An isoleucine on a helix of the target, 6-carboxy-5,6,7,8-tetrahydropterin synthase from Limosilactobacillus, stood out at this site, with a lysine a turn to one side and a glutamate a turn to the other. The starting design was a 64-residue minibinder. No experiment was done: every structure and every effect on binding described here came from computation.

Target sequence: MENELYKLSFFVNASHMVNINGKLSSKHPHTFEIVCYIKSKGFVAFEEMENNINQILNQLNNHYLNELDAFKEKNPTLENISRLLFKVIGINLESIRCNLVRIEVSESPVRSFVIDNQK

Starting binder: MVNVDELTDEEVEKLYKEYIEFAKKNGIPVFEFGKVKSVRDQLKFAVKLLEVDGYEKEAPKSLR

Here is the predicted structure of the unmutated complex.
Amino acid sequence: MENELYKLSFFVNASHMVNINGKLSSKHPHTFEIVCYIKSKGFVAFEEMENNINQILNQLNNHYLNELDAFKEKNPTLENISRLLFKVIGINLESIRCNLVRIEVSESPVRSFVIDNQK
Amino acid sequence: MVNVDELTDEEVEKLYKEYIEFAKKNGIPVFEFGKVKSVRDQLKFAVKLLEVDGYEKEAPKSLR
């Protein structure tokens, strides 16, 4: 079965510290790349999807992630950032008749985490 | 969960305040949309978030 999706890419500048083997890393600035794969019900303009997703991403952009409420109980690891974004972007896209099928979050060109909600 | 579209504006305002108190008590992150979303649309987002996070049985009865 063919699966037709929109693919949209975004960049988020943010910093984080993570606990590695009982030691906190230094504060690391990153440019995260967020790639969203979206299925729409009927026609939805690219700008509409982009504006919708940016309502979420703007809350992380230019922030120290460790101080956000979303990460007070969970370290802002690449995996936890990805899980949060998949959930909340997914919920927000539903308001414009769109479903988030897959997200790819990269902290560098070679380090990414992928969540795919295929059935 | 509650159907927000069936609520009056007054009920929406009241329920949004109840949501904020519940989220604060339970350490649930609150996403602020400012003027990008109406209070009604923010409540819709919040109710969906509670549902996805499995808070249906723990949420205030008014939100269920």

The binder's second helix lay across that isoleucine, Ile91, while a binder loop ran past the target's Gln55, Ile56 and Gln59. Throughout, residues numbered up to 53 are the binder's, and those from 55 onward are the target's. Each variant was built on, and compared with, the best design so far, called the working design.

## Variant 1

Phe31Asn + Glu32Asp + Phe45Trp changed both binder loop and helix. Phe31 had rested on the target's Gln59, Leu84 and Val88, and the backbone of Glu32 had hydrogen-bonded to Gln59. Phe45 had covered Ile56, Val88, Ile91 and Asn92. The starting design was predicted to remain by far the better binder. The variant could not be placed reliably, perhaps because asparagine covered nonpolar surface poorly or tryptophan was too bulky.

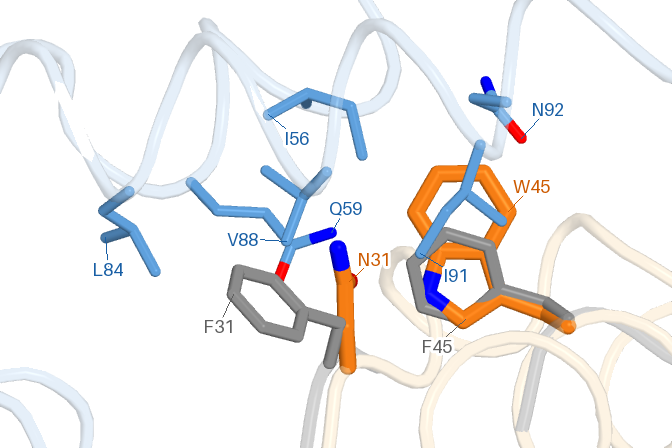
Phe45Trp and Phe31Asn, overlaid on the earlier pose near Ile56, Leu84, Val88 and Ile91, with old side chains gray, new ones orange and target residues blue. These views use one predicted model apiece and draw its polar contacts as dashes; the text follows the consensus of the predictions, so the two can differ.

## Variant 2

Phe31His + Lys48Glu replaced the loop's ring over Leu84 and Val88, and a lysine that had touched Ile91 and formed a salt bridge with Glu94. Calculations indicated that the pair strongly disfavored complex formation. No dependable pose emerged. Histidine is more polar than phenylalanine, and the new glutamate may have repelled Glu94.

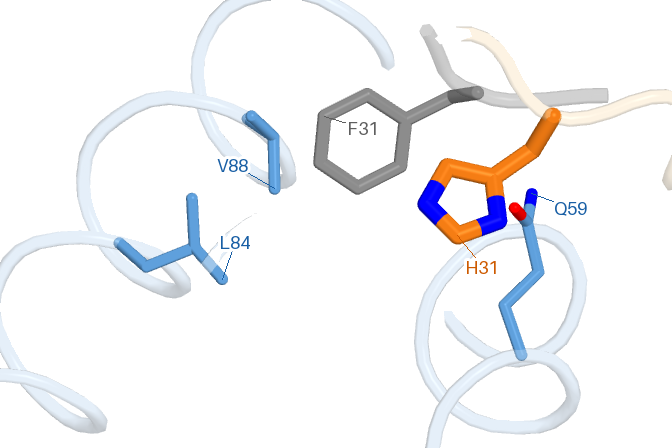
Phe31His, overlaid on the earlier pose beside the target's Gln59, Leu84 and Val88.

## Variant 3

Pro29Tyr + Leu49Pro removed a loop proline lying against Asp69 and Ala70, and a helix leucine lying against Lys87 and Ile91. This binder fell far short of the working design in predicted binding. Its placement was uncertain. Proline lacks the amide hydrogen a helix needs, so Pro49 may have distorted the helix.

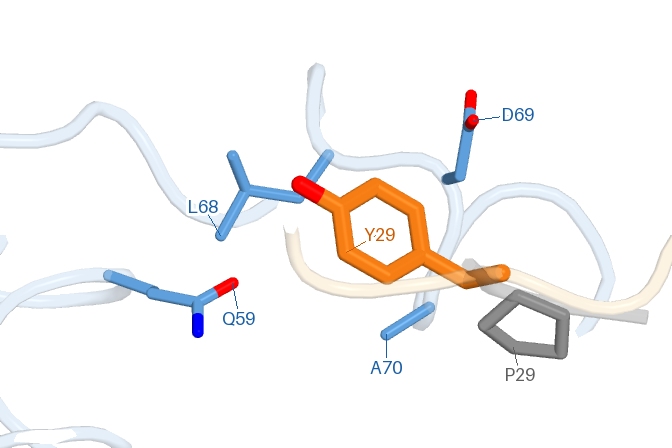
Pro29Tyr, overlaid on the earlier pose near the target's Gln59, Leu68, Asp69 and Ala70.

## Variant 4

Glu32Gln + Phe45His + Asp53Asn altered the residue backbone-bonded to Gln59, the ring over Val88 and Ile91, and the salt-bridge partner of Lys87. The working design was expected to bind much better. The model settled on no trustworthy arrangement. A polar ring over nonpolar surface was a plausible cause, though not an isolated one.

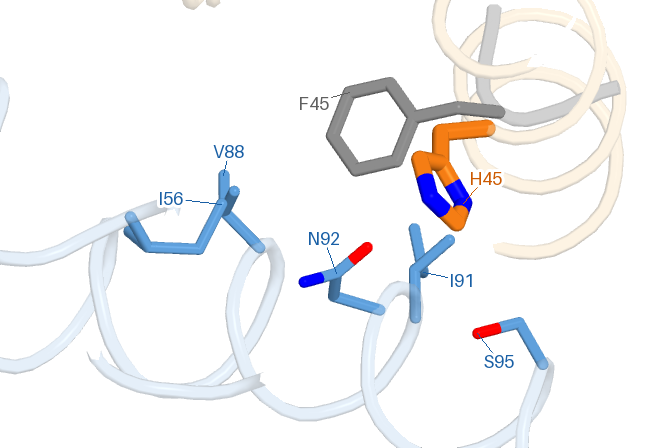
Phe45His with the target's Ile56, Val88, Ile91 and Asn92.

## Variant 5

In Gly27Leu + Glu32Tyr + Lys48Arg, the glycine had made no steady contact, the glutamate's backbone had bonded to Gln59, and the lysine had met Ile91 and Glu94. Calculations indicated that the set favored complex formation, and it became the working design.

Leu27 grazed Glu73, Tyr32 kept the backbone bond, and Arg48 kept both of the lysine's partners. Arginine suits such a spot, offering a nonpolar stem and a charged tip. The contacts changed too little to explain the gain.

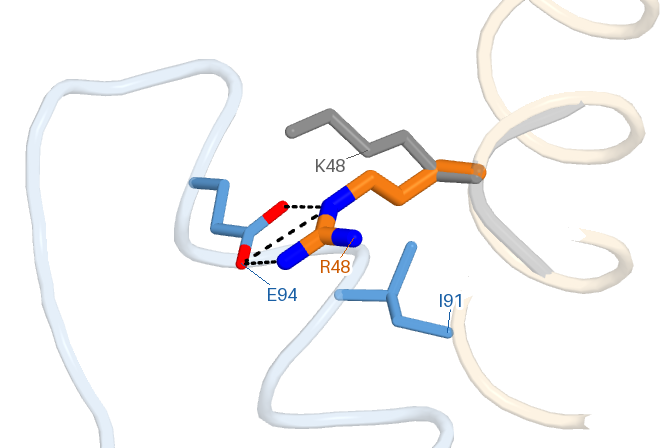
Lys48Arg beside the target's Ile91 and Glu94.

## Variant 6

Leu49Ile + Val52Ile changed two helix residues that had both leaned on Lys87 and Ile91. This binder underperformed the working design in predicted binding. Ile52 kept both partners, but Ile49 lost Lys87. Elsewhere Phe31 reached Ile56, Pro29 left Asp69, and Lys37 lost a hydrogen bond it had made to Gln55 in the working design. Isoleucine branches close to the backbone, which may have fitted position 49 less well.

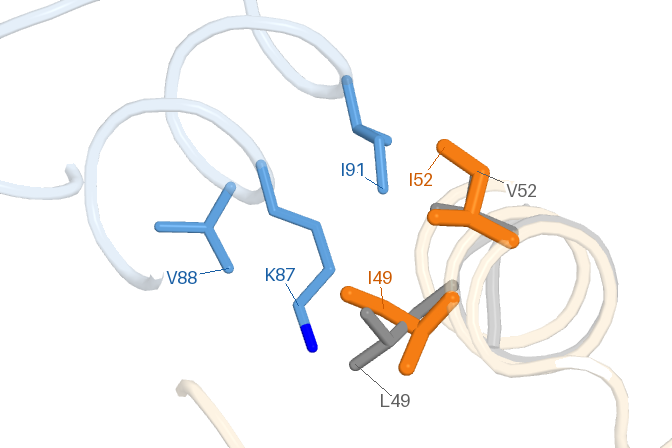
Leu49Ile and Val52Ile against the target's Lys87, Val88 and Ile91.

## Variant 7

Leu27Val + Lys37Gly + Asp53Ser shortened residues that had, respectively, brushed Glu73, hydrogen-bonded to Gln55 and Asn92, and paired with Lys87. The working design was predicted to stay far ahead. The variant had no reliable placement. Glycine cannot make the lysine's side-chain bonds and may also have loosened the loop.

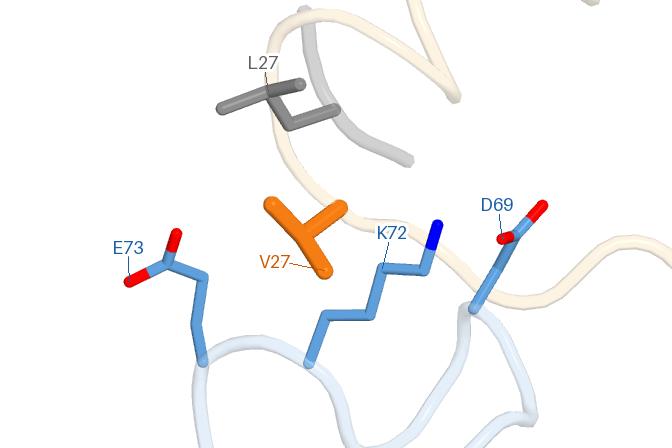
Leu27Val near the target's Asp69, Lys72 and Glu73.

## Variant 8

Phe31Val + Phe33Asn removed the loop's rings, the first from Gln59, Leu84 and Val88, the second from Gln55 and Ile56. Complex formation was computed to be heavily disfavored. The binder's position remained unresolved, probably because the smaller side chains covered too little of the target.

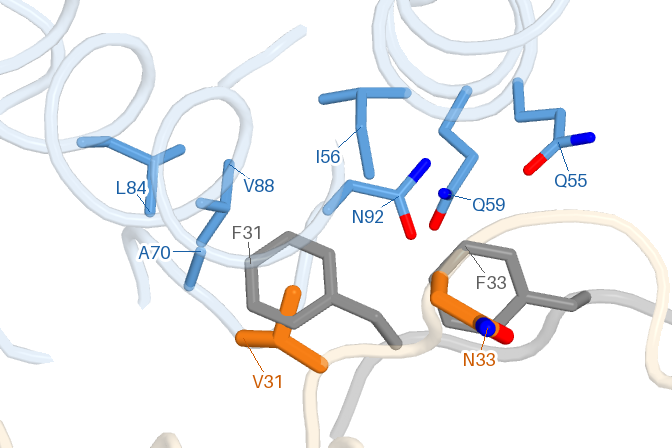
Phe31Val and Phe33Asn among the target's Gln55, Ile56, Gln59, Leu84 and Val88.

## Variant 9

Tyr32Lys + Lys37Gly + Val52Ile changed residues that had met Gln59, then Gln55 and Asn92, then Lys87 and Ile91. This binder was modelled as much weaker than the working design.

Lys32 kept the backbone bond and leaned on Gln59, Ile52 kept its partners, and Gly37 made no lasting contact. Phe33 and Val36 left Gln55, and Phe45 left Ile56. New contacts from Phe33 to Asn92 and from the Gly34 backbone to Gln55 evidently did not compensate. Lys37 may have been holding the loop in register.

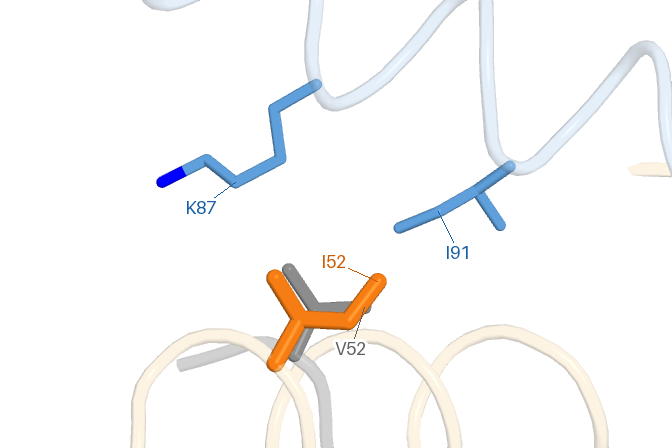
Val52Ile beside the target's Lys87 and Ile91.

## Variant 10

Val36Ser + Leu49Glu put polar groups where valine had touched Gln55 and leucine had touched Lys87 and Ile91. The working design was expected to be the better binder by a wide margin. Yet Ser36 still met Gln55, and Glu49 touched Ile91 while forming a salt bridge with Lys87. That ion pair may not have repaid the cost of stripping water from a carboxylate beside nonpolar surface.

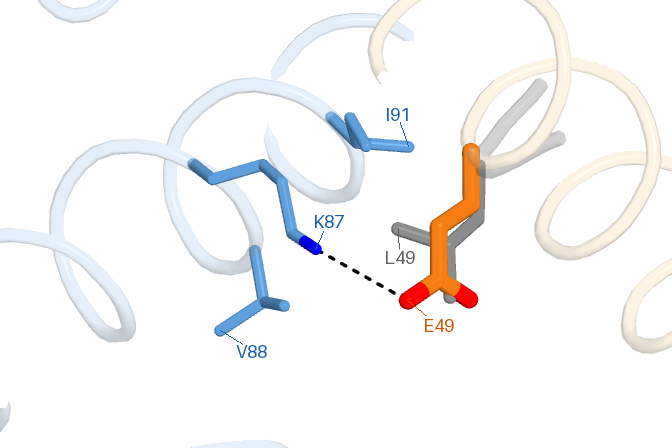
Leu49Glu with the target's Lys87, Val88 and Ile91.

## Variant 11

Phe45Leu + Val52Asn replaced the ring spanning Ile56, Val88, Ile91 and Asn92, and the valine against Lys87 and Ile91. Calculations indicated that the pair strongly disfavored complex formation. Each new residue retained only Ile91. Leucine, although hydrophobic, apparently lacked the ring's reach, and asparagine was probably too polar for its surroundings.

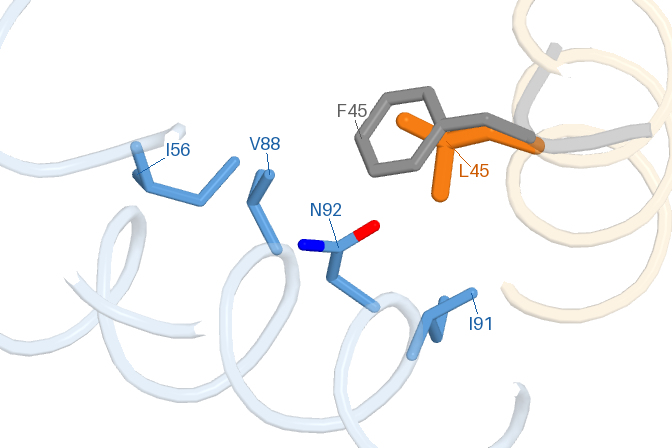
Phe45Leu with the target's Ile56, Val88, Ile91 and Asn92.

## Variant 12

Phe45Met + Val52Glu revisited the same ring and the same valine beside Lys87 and Ile91. This binder trailed the working design by a long way in predicted binding. Met45 held only Val88, and Glu52 made just glancing contact, with no salt bridge to Lys87. A flexible chain again seemed a poor substitute for a broad ring, though the glutamate may have shared the blame.

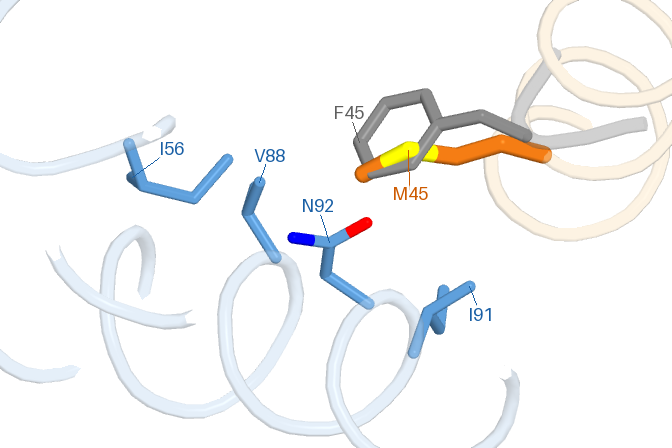
Phe45Met with the target's Ile56, Val88, Ile91 and Asn92.

## Variant 13

Phe33Thr + Leu49Tyr + Asp53Asn changed the ring on Gln55 and Ile56, the leucine on Lys87 and Ile91, and the aspartate paired with Lys87. The working design was predicted to remain much the stronger binder. No convincing pose was found. Losing the loop's ring or burying tyrosine's hydroxyl could each have contributed.

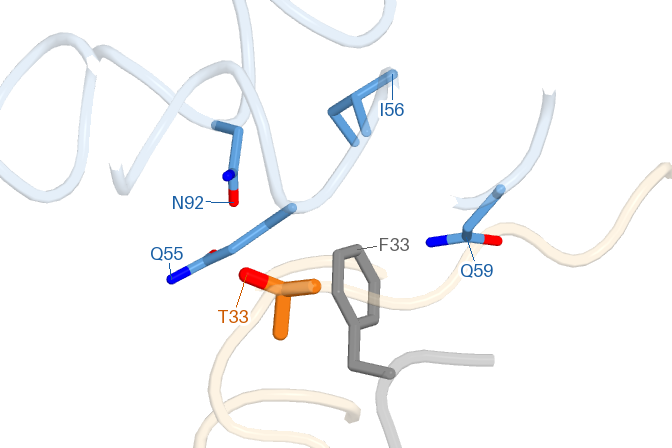
Phe33Thr, overlaid on the earlier pose near the target's Gln55, Ile56, Gln59 and Asn92.

## Variant 14

Leu27Phe + Leu49Asp + Val52Met replaced the leucine skimming Glu73 and the helix pair on Lys87 and Ile91. Complex formation was computed to be disfavored. Phe27 settled against Glu73, Met52 kept the valine's partners, and Asp49 touched Ile91 and paired with Lys87. Pro29 lost Asp69 and Lys37 lost Gln55, while Phe31 gained Ile56. As with glutamate, a charge at 49 probably suited the nonpolar surroundings poorly.

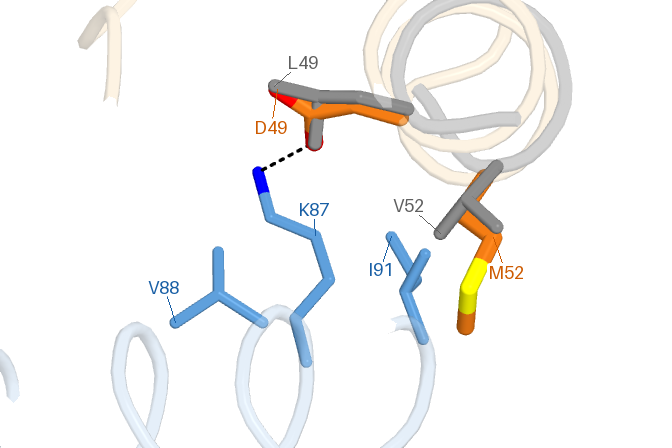
Leu49Asp and Val52Met against the target's Lys87, Val88 and Ile91.

## Variant 15

Val30Lys + Phe45Lys changed a valine whose backbone had hydrogen-bonded to Asp69, and the ring over Ile56, Val88, Ile91 and Asn92. This binder greatly underperformed the working design in the model.

Lys30 only brushed Asp69. Lys45 touched Ile91 and hydrogen-bonded to Asn92 but gave up Ile56 and Val88. The loop's contacts shifted too, with Tyr32 and Phe33 reaching Val88 as Phe31 left it. The helix ring may therefore have helped position the loop.

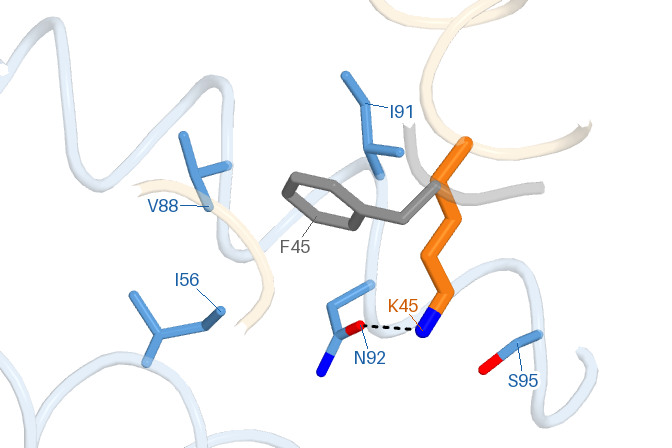
Phe45Lys with the target's Ile56, Val88, Ile91 and Asn92.

## Variant 16

Leu49Phe + Asp53Ser replaced the leucine on Lys87 and Ile91 and the aspartate salt-bridged to Lys87. The variant was predicted to outperform the working design, and it took that role.

Phe49 kept the leucine's partners and extended to Leu84 and Val88, while Ser53 just grazed Lys87. Pro29 traded Asp69 for Leu84, Phe31 reached Ile56, and Tyr32 hydrogen-bonded to Asp69. Wider nonpolar coverage plausibly outweighed the lost salt bridge, although neither substitution was tried alone. The earlier tyrosine at 49 had carried a hydroxyl and come with the loss of Phe33, which may explain its different result.

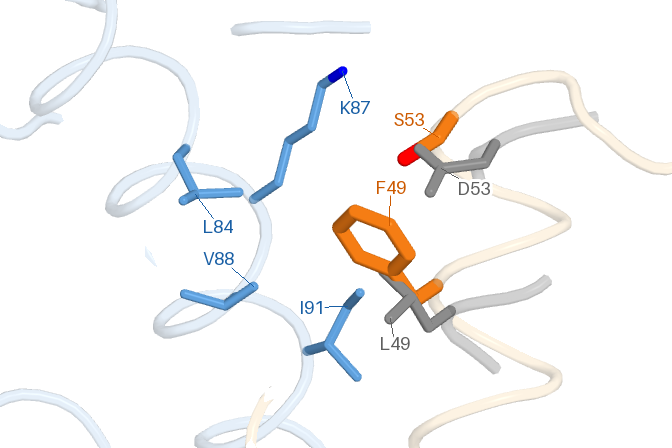
Leu49Phe and Asp53Ser with the target's Leu84, Lys87, Val88 and Ile91.

## Variant 17

Phe31Lys + Ser53Lys replaced a ring now surrounded by Ile56, Gln59, Ala70, Leu84 and Val88, and the serine at the edge of Lys87. Calculations indicated that the pair strongly disfavored complex formation. The binder adopted a different pose, with Lys31 brushing Gln55 and Asn92, and Lys53 lying on Ile91 and pairing with Glu94. Lysine probably could not occupy the ring's hydrophobic seat, and at 53 it may have been repelled by Lys87.

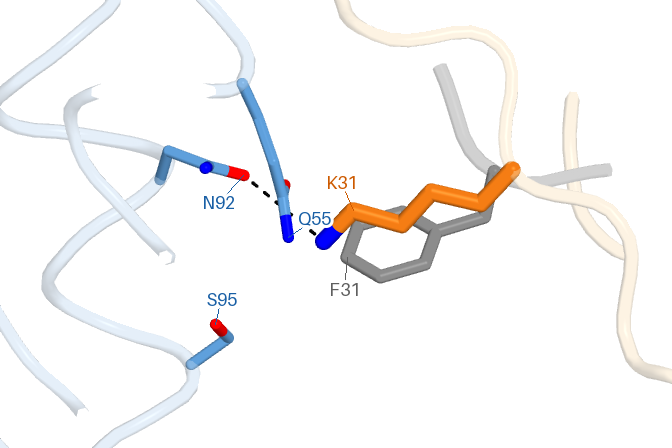
Phe31Lys near the target's Gln55, Asn92 and Ser95, with the previous binder overlaid on the new pose.

## The resulting design

Variant 16 was the best overall, carrying Gly27Leu + Glu32Tyr + Lys48Arg + Leu49Phe + Asp53Ser. It was predicted to bind better than the starting design, and its interface was modelled with confidence.

Final binder: MVNVDELTDEEVEKLYKEYIEFAKKNLIPVFYFGKVKSVRDQLKFAVRFLEVSGYEKEAPKSLR

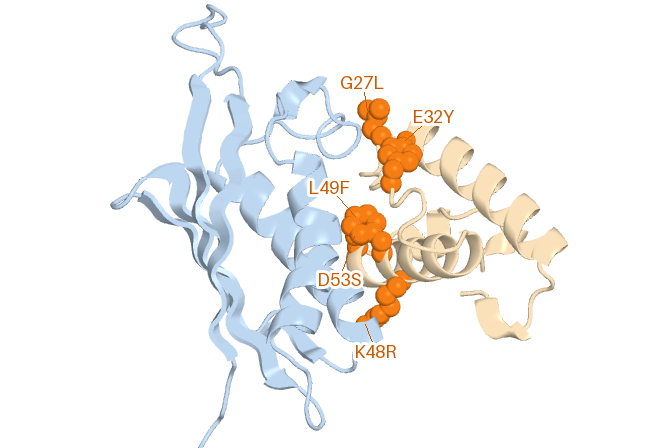
The whole final complex, with the target pale blue, the binder pale orange and the side chains that differ from the start as orange spheres.

The predictions favored broad nonpolar coverage of the target's Ile56, Leu84, Val88 and Ile91, supplied by phenylalanines at binder positions 31, 33, 45 and 49, with a compact valine at 52. Around this core they favored a positive side chain at 48 for Glu94, lysine at 37 for Asn92, and a backbone hydrogen bond from position 32 to Gln59. A salt bridge to Lys87 appeared dispensable.

Because substitutions always came in groups, these preferences remained inferences. The predictions argued against replacing Phe31, Phe33 or Phe45, against polar or charged residues in the core even when they gained a salt bridge, and against proline in the helix or glycine at 37.